The target is an SRPBCC family protein.

Target sequence: MEFYRIVNLKSSEQDLQHELTLSNLEEFCTEIFNLNTPTETDVQIGGIWGEFTLRRNEIKGGIRFALVECPNALCWTITTGYPPNPDSIIIHLTINRKEKDEVFIEEINEFLDDIEVNLKKFLQQN

Starting nanobody, numbered sequentially along the chain: QVQLQESGGGLVQAGGSLRLSCAASGRTDDITIMGWFRQAPGKEREFVAAVNVGRGRTYNADSVKGRFTISRDNAKNTVSLQMNSLKPEDTAVYYCAAIDRSSSRPRQFQYWGQGTQVTVSS

The predicted pose of the binder on its target:
Amino acid sequence: MEFYRIVNLKSSEQDLQHELTLSNLEEFCTEIFNLNTPTETDVQIGGIWGEFTLRRNEIKGGIRFALVECPNALCWTITTGYPPNPDSIIIHLTINRKEKDEVFIEEINEFLDDIEVNLKKFLQQN
Amino acid sequence: QVQLQESGGGLVQAGGSLRLSCAASGRTDDITIMGWFRQAPGKEREFVAAVNVGRGRTYNADSVKGRFTISRDNAKNTVSLQMNSLKPEDTAVYYCAAIDRSSSRPRQFQYWGQGTQVTVSS
Repeated sequence: MEFYRIVNLKSSEQDLQHELTLSNLEEFCTEIFNLNTPTETDVQIGGIWGEFTLRRNEIKGGIRFALVECPNALCWTITTGYPPNPDSIIIHLTINRKEKDEVFIEEINEFLDDIEVNLKKFLQQN
Repeated sequence: QVQLQESGGGLVQAGGSLRLSCAASGRTDDITIMGWFRQAPGKEREFVAAVNVGRGRTYNADSVKGRFTISRDNAKNTVSLQMNSLKPEDTAVYYCAAIDRSSSRPRQFQYWGQGTQVTVSS
């Protein structure tokens, strides 16, 4: 299953990779929180789905975040847009399931809504 | 400059209930998360539960899901942990902790209470 948000804000791969770190995670994603001191690539987090190792990787266009131990293989990317919307940021979340219950889907949408609002605020202040 | 004070620890029989409270004082306006951790003898400290102060959303570790409930009171500077169906494995020192948005450090649990002992007897 796939979910996405489009943020109408101009950015670049380099800016996304520089600004979106595990050390400032709470600035753009308030539905999860750090349980220990982050490295550049890993942190223990708590959130609506429980505790996970959150892994950050730089990818073409931006950043990928993954819940390492998640049985649904939940991950999301934050990347630059492309034509017809090159001046946008795309938030893209995937899970390895074809169906999930309505409560889980609502939780995903709340999670993505949180990122959409707070990512825009965070990047506009920089 | 945030101080956290736990209360409500004690001795309880297995299957029983206990309610912990944590009061925050000092510069509390920038607290974003309040929560509970526990540490049993010989074990690493583990996450128990948390609440997002702004949104009110609560979070539970899998080991306590369905048995423990974190809540905020109306004052918003106090959180409680209702612990039901207690097991001997829940025996630990319980710590209140908080994340503060105003810190210049990487944001993580920065403020810690002194802890309150919970002992669950068989």

All structures and binding outcomes here are computed predictions, not measurements.

## Pro106Ala and Arg107Lys

In the nanobody's CDR3, Pro106 rests against target Ser23 and Pro38, while Arg107 forms a salt bridge with Glu27 and a backbone hydrogen bond to Asn34. The variant is predicted to associate less readily than the starting design. Lys107 keeps the salt bridge but loses the hydrogen bond, and Ala106 only grazes the target, so preserving charge alone seems insufficient.

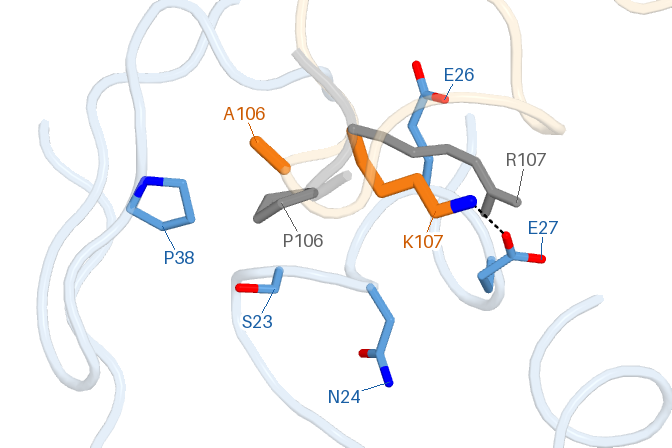
Pro106Ala and Arg107Lys, with old side chains gray, new ones orange, and target residues including Ser23, Glu27 and Pro38 blue. In every panel, a dashed line is a polar contact in that particular model; only those that persist from model to model count as bonds in the text.

## Arg107Phe and Phe109His

This pair replaces the arginine paired with target Glu27 and the CDR3 ring lying against target Phe33. Predicted binding strength shrinks sharply. No reliable pose emerges, perhaps because a salt bridge disappears just as a hydrophobic contact turns more polar.

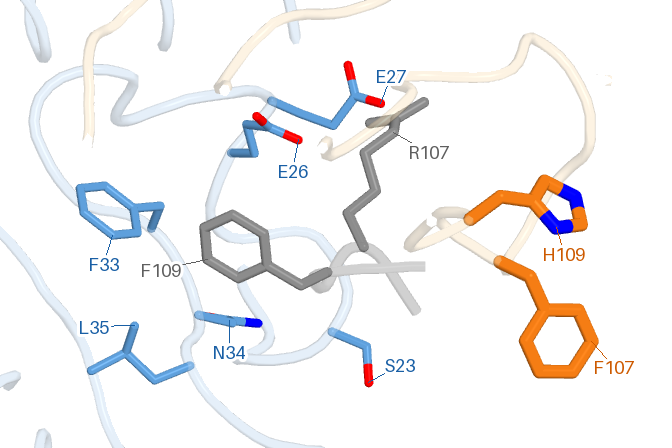
Arg107Phe and Phe109His, overlaid on the earlier pose near target Glu27 and Phe33.

## Ala50Leu and Pro106Glu

Ala50 in CDR2 touches target Phe33, and Pro106 meets Ser23 and Pro38. Following these mutations, the nanobody is expected to bind far less tightly. Its placement is uncertain, but leucine may crowd Phe33, and glutamate may be repelled by this acidic surface.

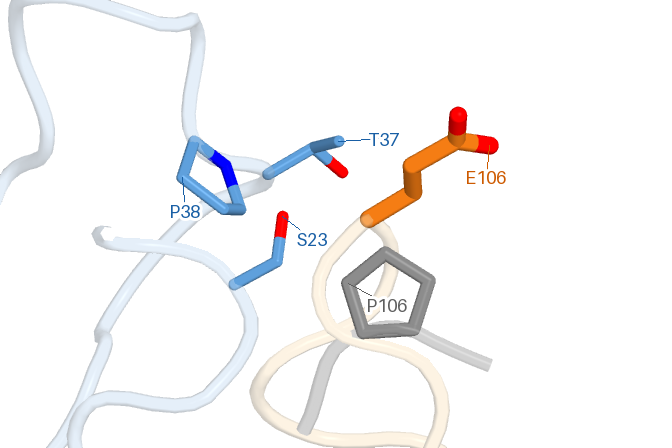
Pro106Glu, overlaid on the earlier pose near target Ser23, Thr37 and Pro38.

## Thr32Ala and Ile99Val

Thr32 in CDR1 hydrogen-bonds to target Glu26, while Ile99 in CDR3 brushes Glu26, Phe33 and Asn34. The modelled variant associates less readily. Neither smaller side chain holds a steady contact, and binder Asn52 loses its bond to target Thr30, suggesting that the trimming loosens the surrounding fit.

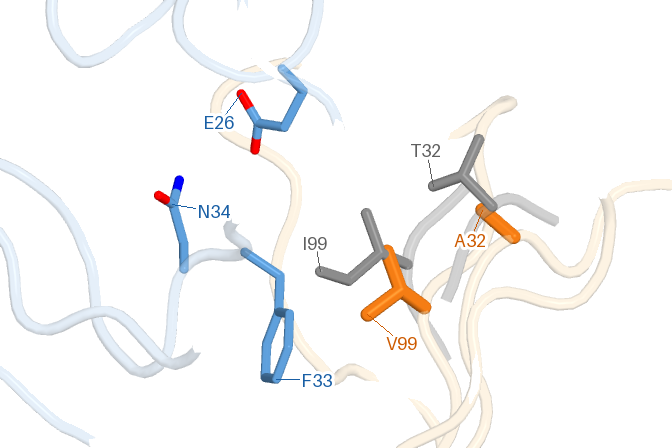
Thr32Ala and Ile99Val beside target Glu26, Phe33 and Asn34.

## Tyr59Leu and Arg107Phe

Tyr59 in CDR2 hydrogen-bonds to target Glu31 and lies against Phe33, Gly47 and Ile48; Arg107 pairs with Glu27. Computed binding strength falls steeply, with no dependable pose. Neither new side chain can offer those acids a polar partner, which may explain the loss.

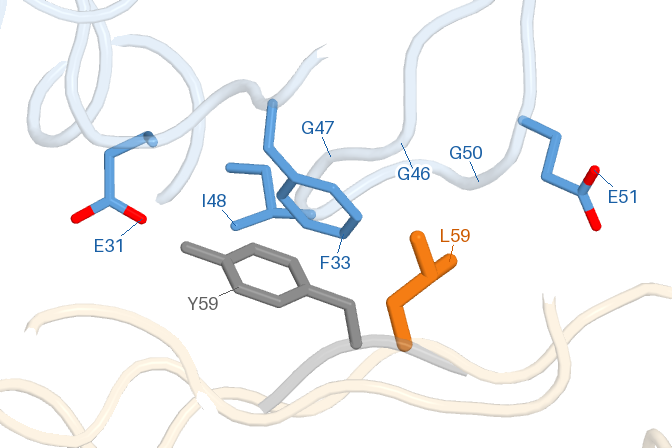
Tyr59Leu among target Glu31, Phe33, Gly47 and Ile48.

## Arg55Lys and Arg105Lys

Arg55 in CDR2 forms salt bridges with target Glu31 and Asp114, while Arg105 in CDR3 has no steady partner. With both lysines, the nanobody is predicted to bind more tightly, and this becomes the working design.

Lys55 keeps both bridges and adds a hydrogen bond to target Thr30. Lys105 reaches target Asn24 and forms a salt bridge with Glu27. Lysine's compact charged tip may fit these spots better, though either mutation could be responsible.

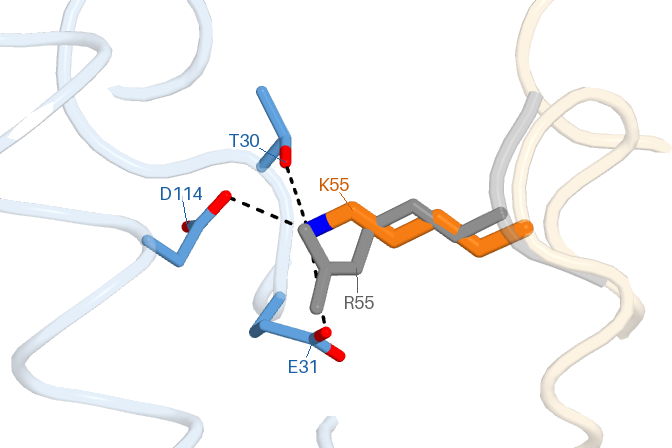
Arg55Lys beside target Thr30, Glu31 and Asp114.

## Arg57Met and Pro106Ala

Arg57 in CDR2 bridges target Glu31 and Glu110 and leans on Ile48, while Pro106 touches Ser23 and Pro38. The variant is predicted to associate far less readily than the working design and cannot be placed reliably. The earlier Pro106Ala variant kept a pose, so suspicion falls on the lost charge at 57, although that change is not tested alone.

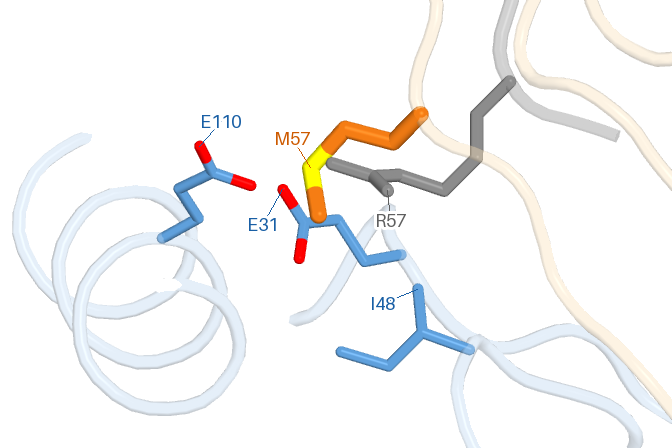
Arg57Met beside target Glu31, Ile48 and Glu110.

## Ser104Gly and Pro106Gly

Ser104 in CDR3 makes no lasting contact, whereas Pro106 sits against target Ser23 and Pro38. For this variant, predicted binding strength shrinks. Gly106 gains a backbone hydrogen bond with Ser23, but binder Arg107 loses its own to Asn34. Proline's packing and rigidity may be worth more than the new bond.

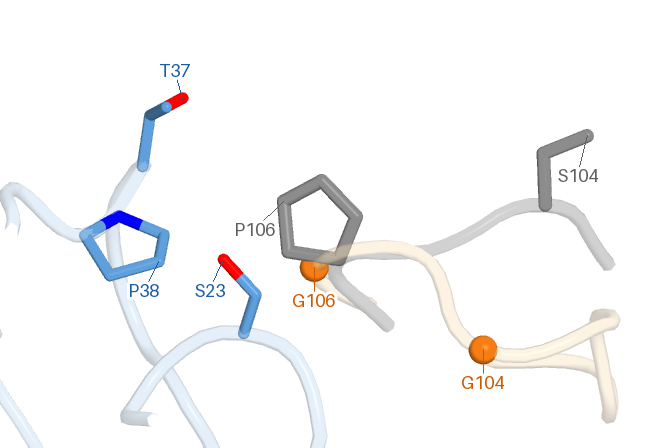
Ser104Gly and Pro106Gly with target Ser23, Thr37 and Pro38.

## Arg107Thr and Phe109Asp

Binder Arg107 now contacts target Glu26 as well as Glu27 and Asn34, and Phe109 meets Phe33. Following the mutations, the nanobody is expected to bind much less tightly, and no convincing pose appears. Removing a positive charge near acids while putting a carboxylate beside an aromatic ring probably mismatches both patches.

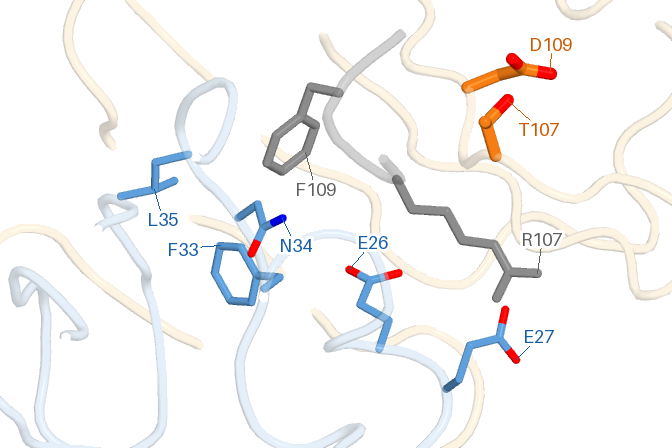
Arg107Thr and Phe109Asp, overlaid on the earlier pose near target Glu26, Glu27 and Phe33.

## Ser104Gly and Gln108Gly

Gln108 in CDR3 hydrogen-bonds to the backbone and side chain of target Thr37, while Ser104 has no steady partner. The variant is predicted to associate more readily, and both glycines join the working design.

Neither glycine makes much contact, but three other binder residues gain some: Asn52 bonds to the side chain of target Thr30, Ile99 meets Phe33, and Arg101 bonds to Asn118. A more flexible CDR3 may settle differently, outweighing the loss of the Thr37 bonds and a few other contacts.

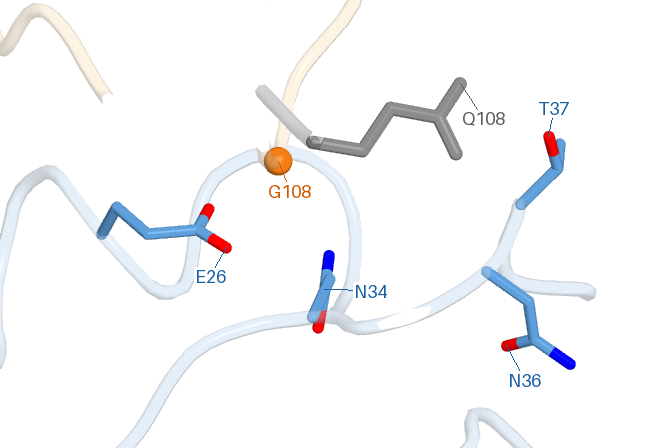
Gln108Gly near target Glu26, Asn34 and Thr37.

## Thr32Ser and Lys105Tyr

In the new working design, neither Thr32 nor Lys105 touches the target steadily. Computed binding strength drops sharply. Ser32 stays unengaged and Tyr105 settles against target Asn24 and Glu27, while the newly gained hydrogen bonds from binder Asn52 and Arg101 vanish. Those losses and the reduced positive charge may contribute, but the contacts do not clearly explain so large a drop.

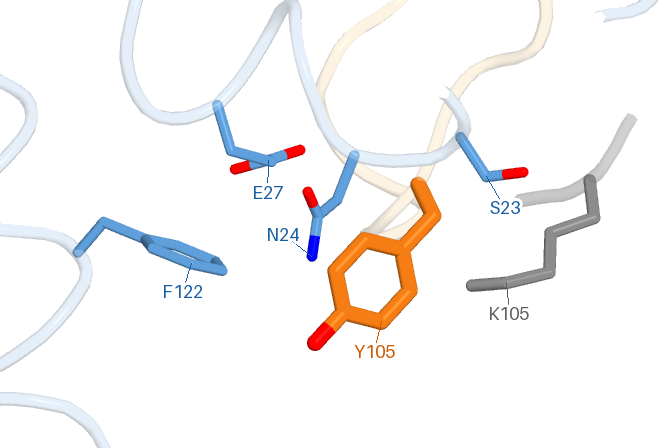
Lys105Tyr near target Asn24 and Glu27, with the old binder overlaid on the new pose.

## Ile33Leu and Ser102Gly

Binder Ile33 in CDR1 presses on target Phe33, and Ser102 in CDR3 skims Glu27. After these mutations, the nanobody is predicted to bind far less tightly. Leu33 still meets Phe33 and Gly102 has no steady contact, while binder Asn52, Ile99 and Arg107 each lose an interaction. A subtle shift in fit is plausible, though the size of the penalty remains unexplained.

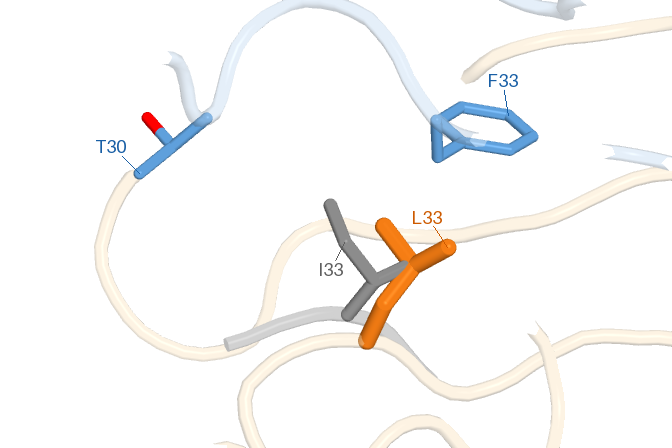
Ile33Leu beside target Thr30 and Phe33.

## Lys55Arg and Arg101Lys

Lys55 bridges target Glu31 and Asp114, while Arg101 in CDR3 bonds to Asn118 near the target's like-charged Lys121. The modelled variant associates less readily. Arg55 keeps both bridges, and Lys101 keeps the hydrogen bond and touches Glu27, so the contacts offer no clear reason. The result is consistent with a preference for lysine at 55, without isolating it.

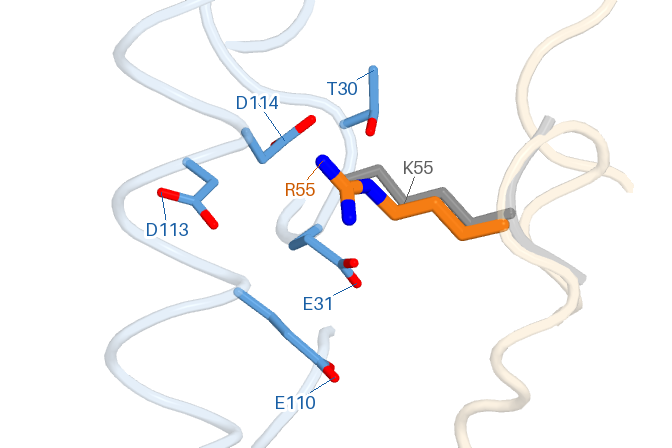
Lys55Arg near target Thr30, Glu31 and Asp114.

## Asn52Ser and Gly108His

Asn52 in CDR2 hydrogen-bonds to the backbone and side chain of target Thr30, while Gly108 grazes Glu26 and Asn34. Predicted binding strength shrinks greatly. Ser52 loses hold of Thr30, probably because it is too short. His108 only brushes Asn34 and may restrict the loop.

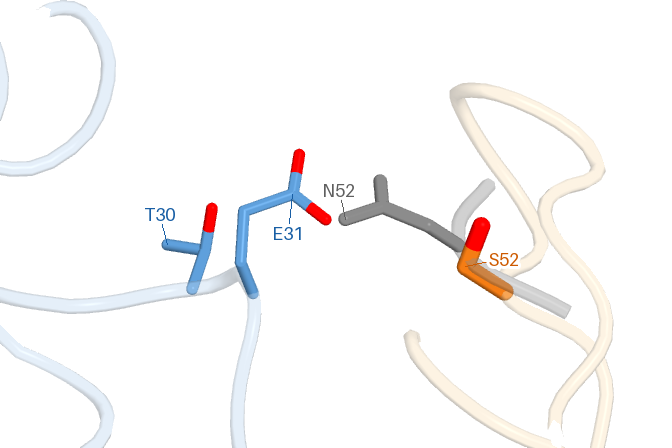
Asn52Ser beside target Thr30 and Glu31.

## Tyr59Asn and Arg107Asn

Tyr59 spans target Glu31, Phe33, Gly47 and Ile48, and Arg107 touches Ser23 while pairing with Glu27. With both asparagines, the nanobody is expected to bind much less tightly. Asn59 bonds to the backbone of target Gly47, and Asn107 makes a backbone hydrogen bond to Glu26. These seem poor substitutes for aromatic packing and a salt bridge, especially as binder Asn52 also releases Thr30.

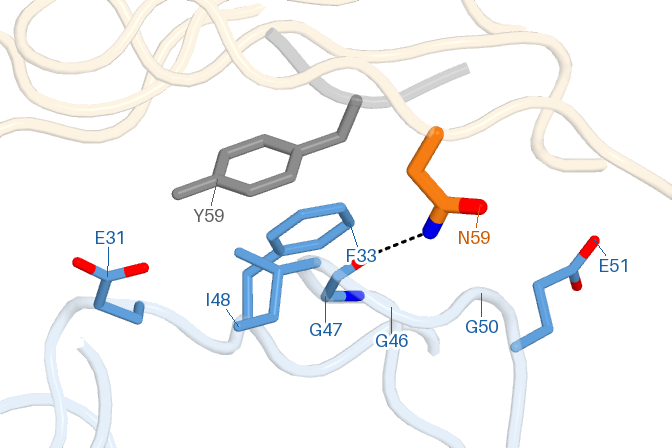
Tyr59Asn among target Glu31, Phe33, Gly47 and Gly50.

## Asn52Leu and Arg107Met

Binder Asn52 holds target Thr30, and Arg107 pairs with Glu27. The variant is predicted to associate far less readily, with no trustworthy pose. The replacements roughly preserve size, so the missing hydrogen bonds and charge are the likely problem.

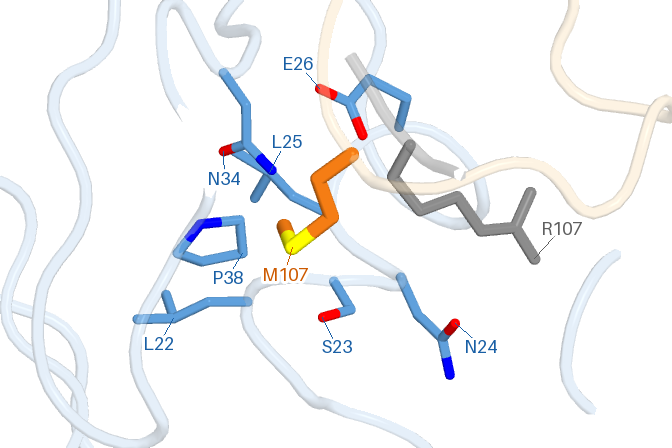
Arg107Met, overlaid on the earlier pose near target Ser23, Glu26 and Asn34.

## Ile33Val and Ala50Asp

Binder Ile33 rests on target Phe33, which Ala50 now touches only lightly. Computed binding strength falls steeply, and the pose is uncertain. Valine may cover the ring less well, while aspartate would bring charge into a hydrophobic patch.

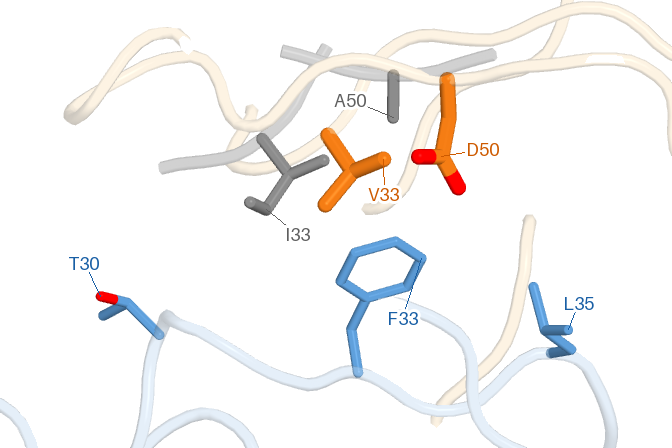
Ile33Val and Ala50Asp near target Thr30, Phe33 and Leu35.

## What this target wants

The best design carries Arg55Lys, Ser104Gly, Arg105Lys and Gln108Gly. Its interface is modelled with confidence, and it is predicted to bind far more tightly than the start.

Final sequence: QVQLQESGGGLVQAGGSLRLSCAASGRTDDITIMGWFRQAPGKEREFVAAVNVGKGRTYNADSVKGRFTISRDNAKNTVSLQMNSLKPEDTAVYYCAAIDRSSGKPRGFQYWGQGTQVTVSS

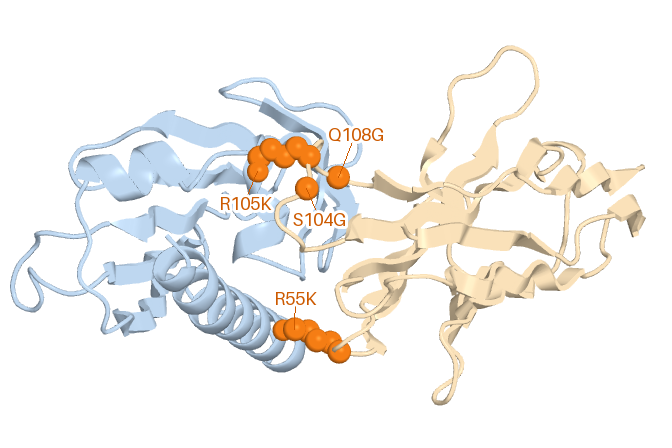
The final complex, with the target pale blue, the binder pale orange and side chains that differ from the start as orange spheres.

The predictions favor a hydrophobic cover for target Phe33 and Leu35, supplied by binder Ile33, Tyr59, Ile99 and Phe109 together with the untested framework residues Phe37 and Phe47. Position 50 seems best kept small and uncharged.

Around that core, they favor positive side chains facing the target's acids: Lys55 for Glu31 and Asp114, Arg57 for Glu31 and Glu110, and Arg107 for Glu27. Binder Asn52, Tyr59 and Arg101 add hydrogen bonds to Thr30, Glu31 and Asn118, respectively. CDR3 fares best with glycines at 104 and 108, lysine at 105 and proline at 106.

Because the mutations come in pairs, these individual preferences remain inferences. Taken together, the predictions argue against adding acids, removing positive charges, shortening Asn52 or making the contacts around target Phe33 more polar.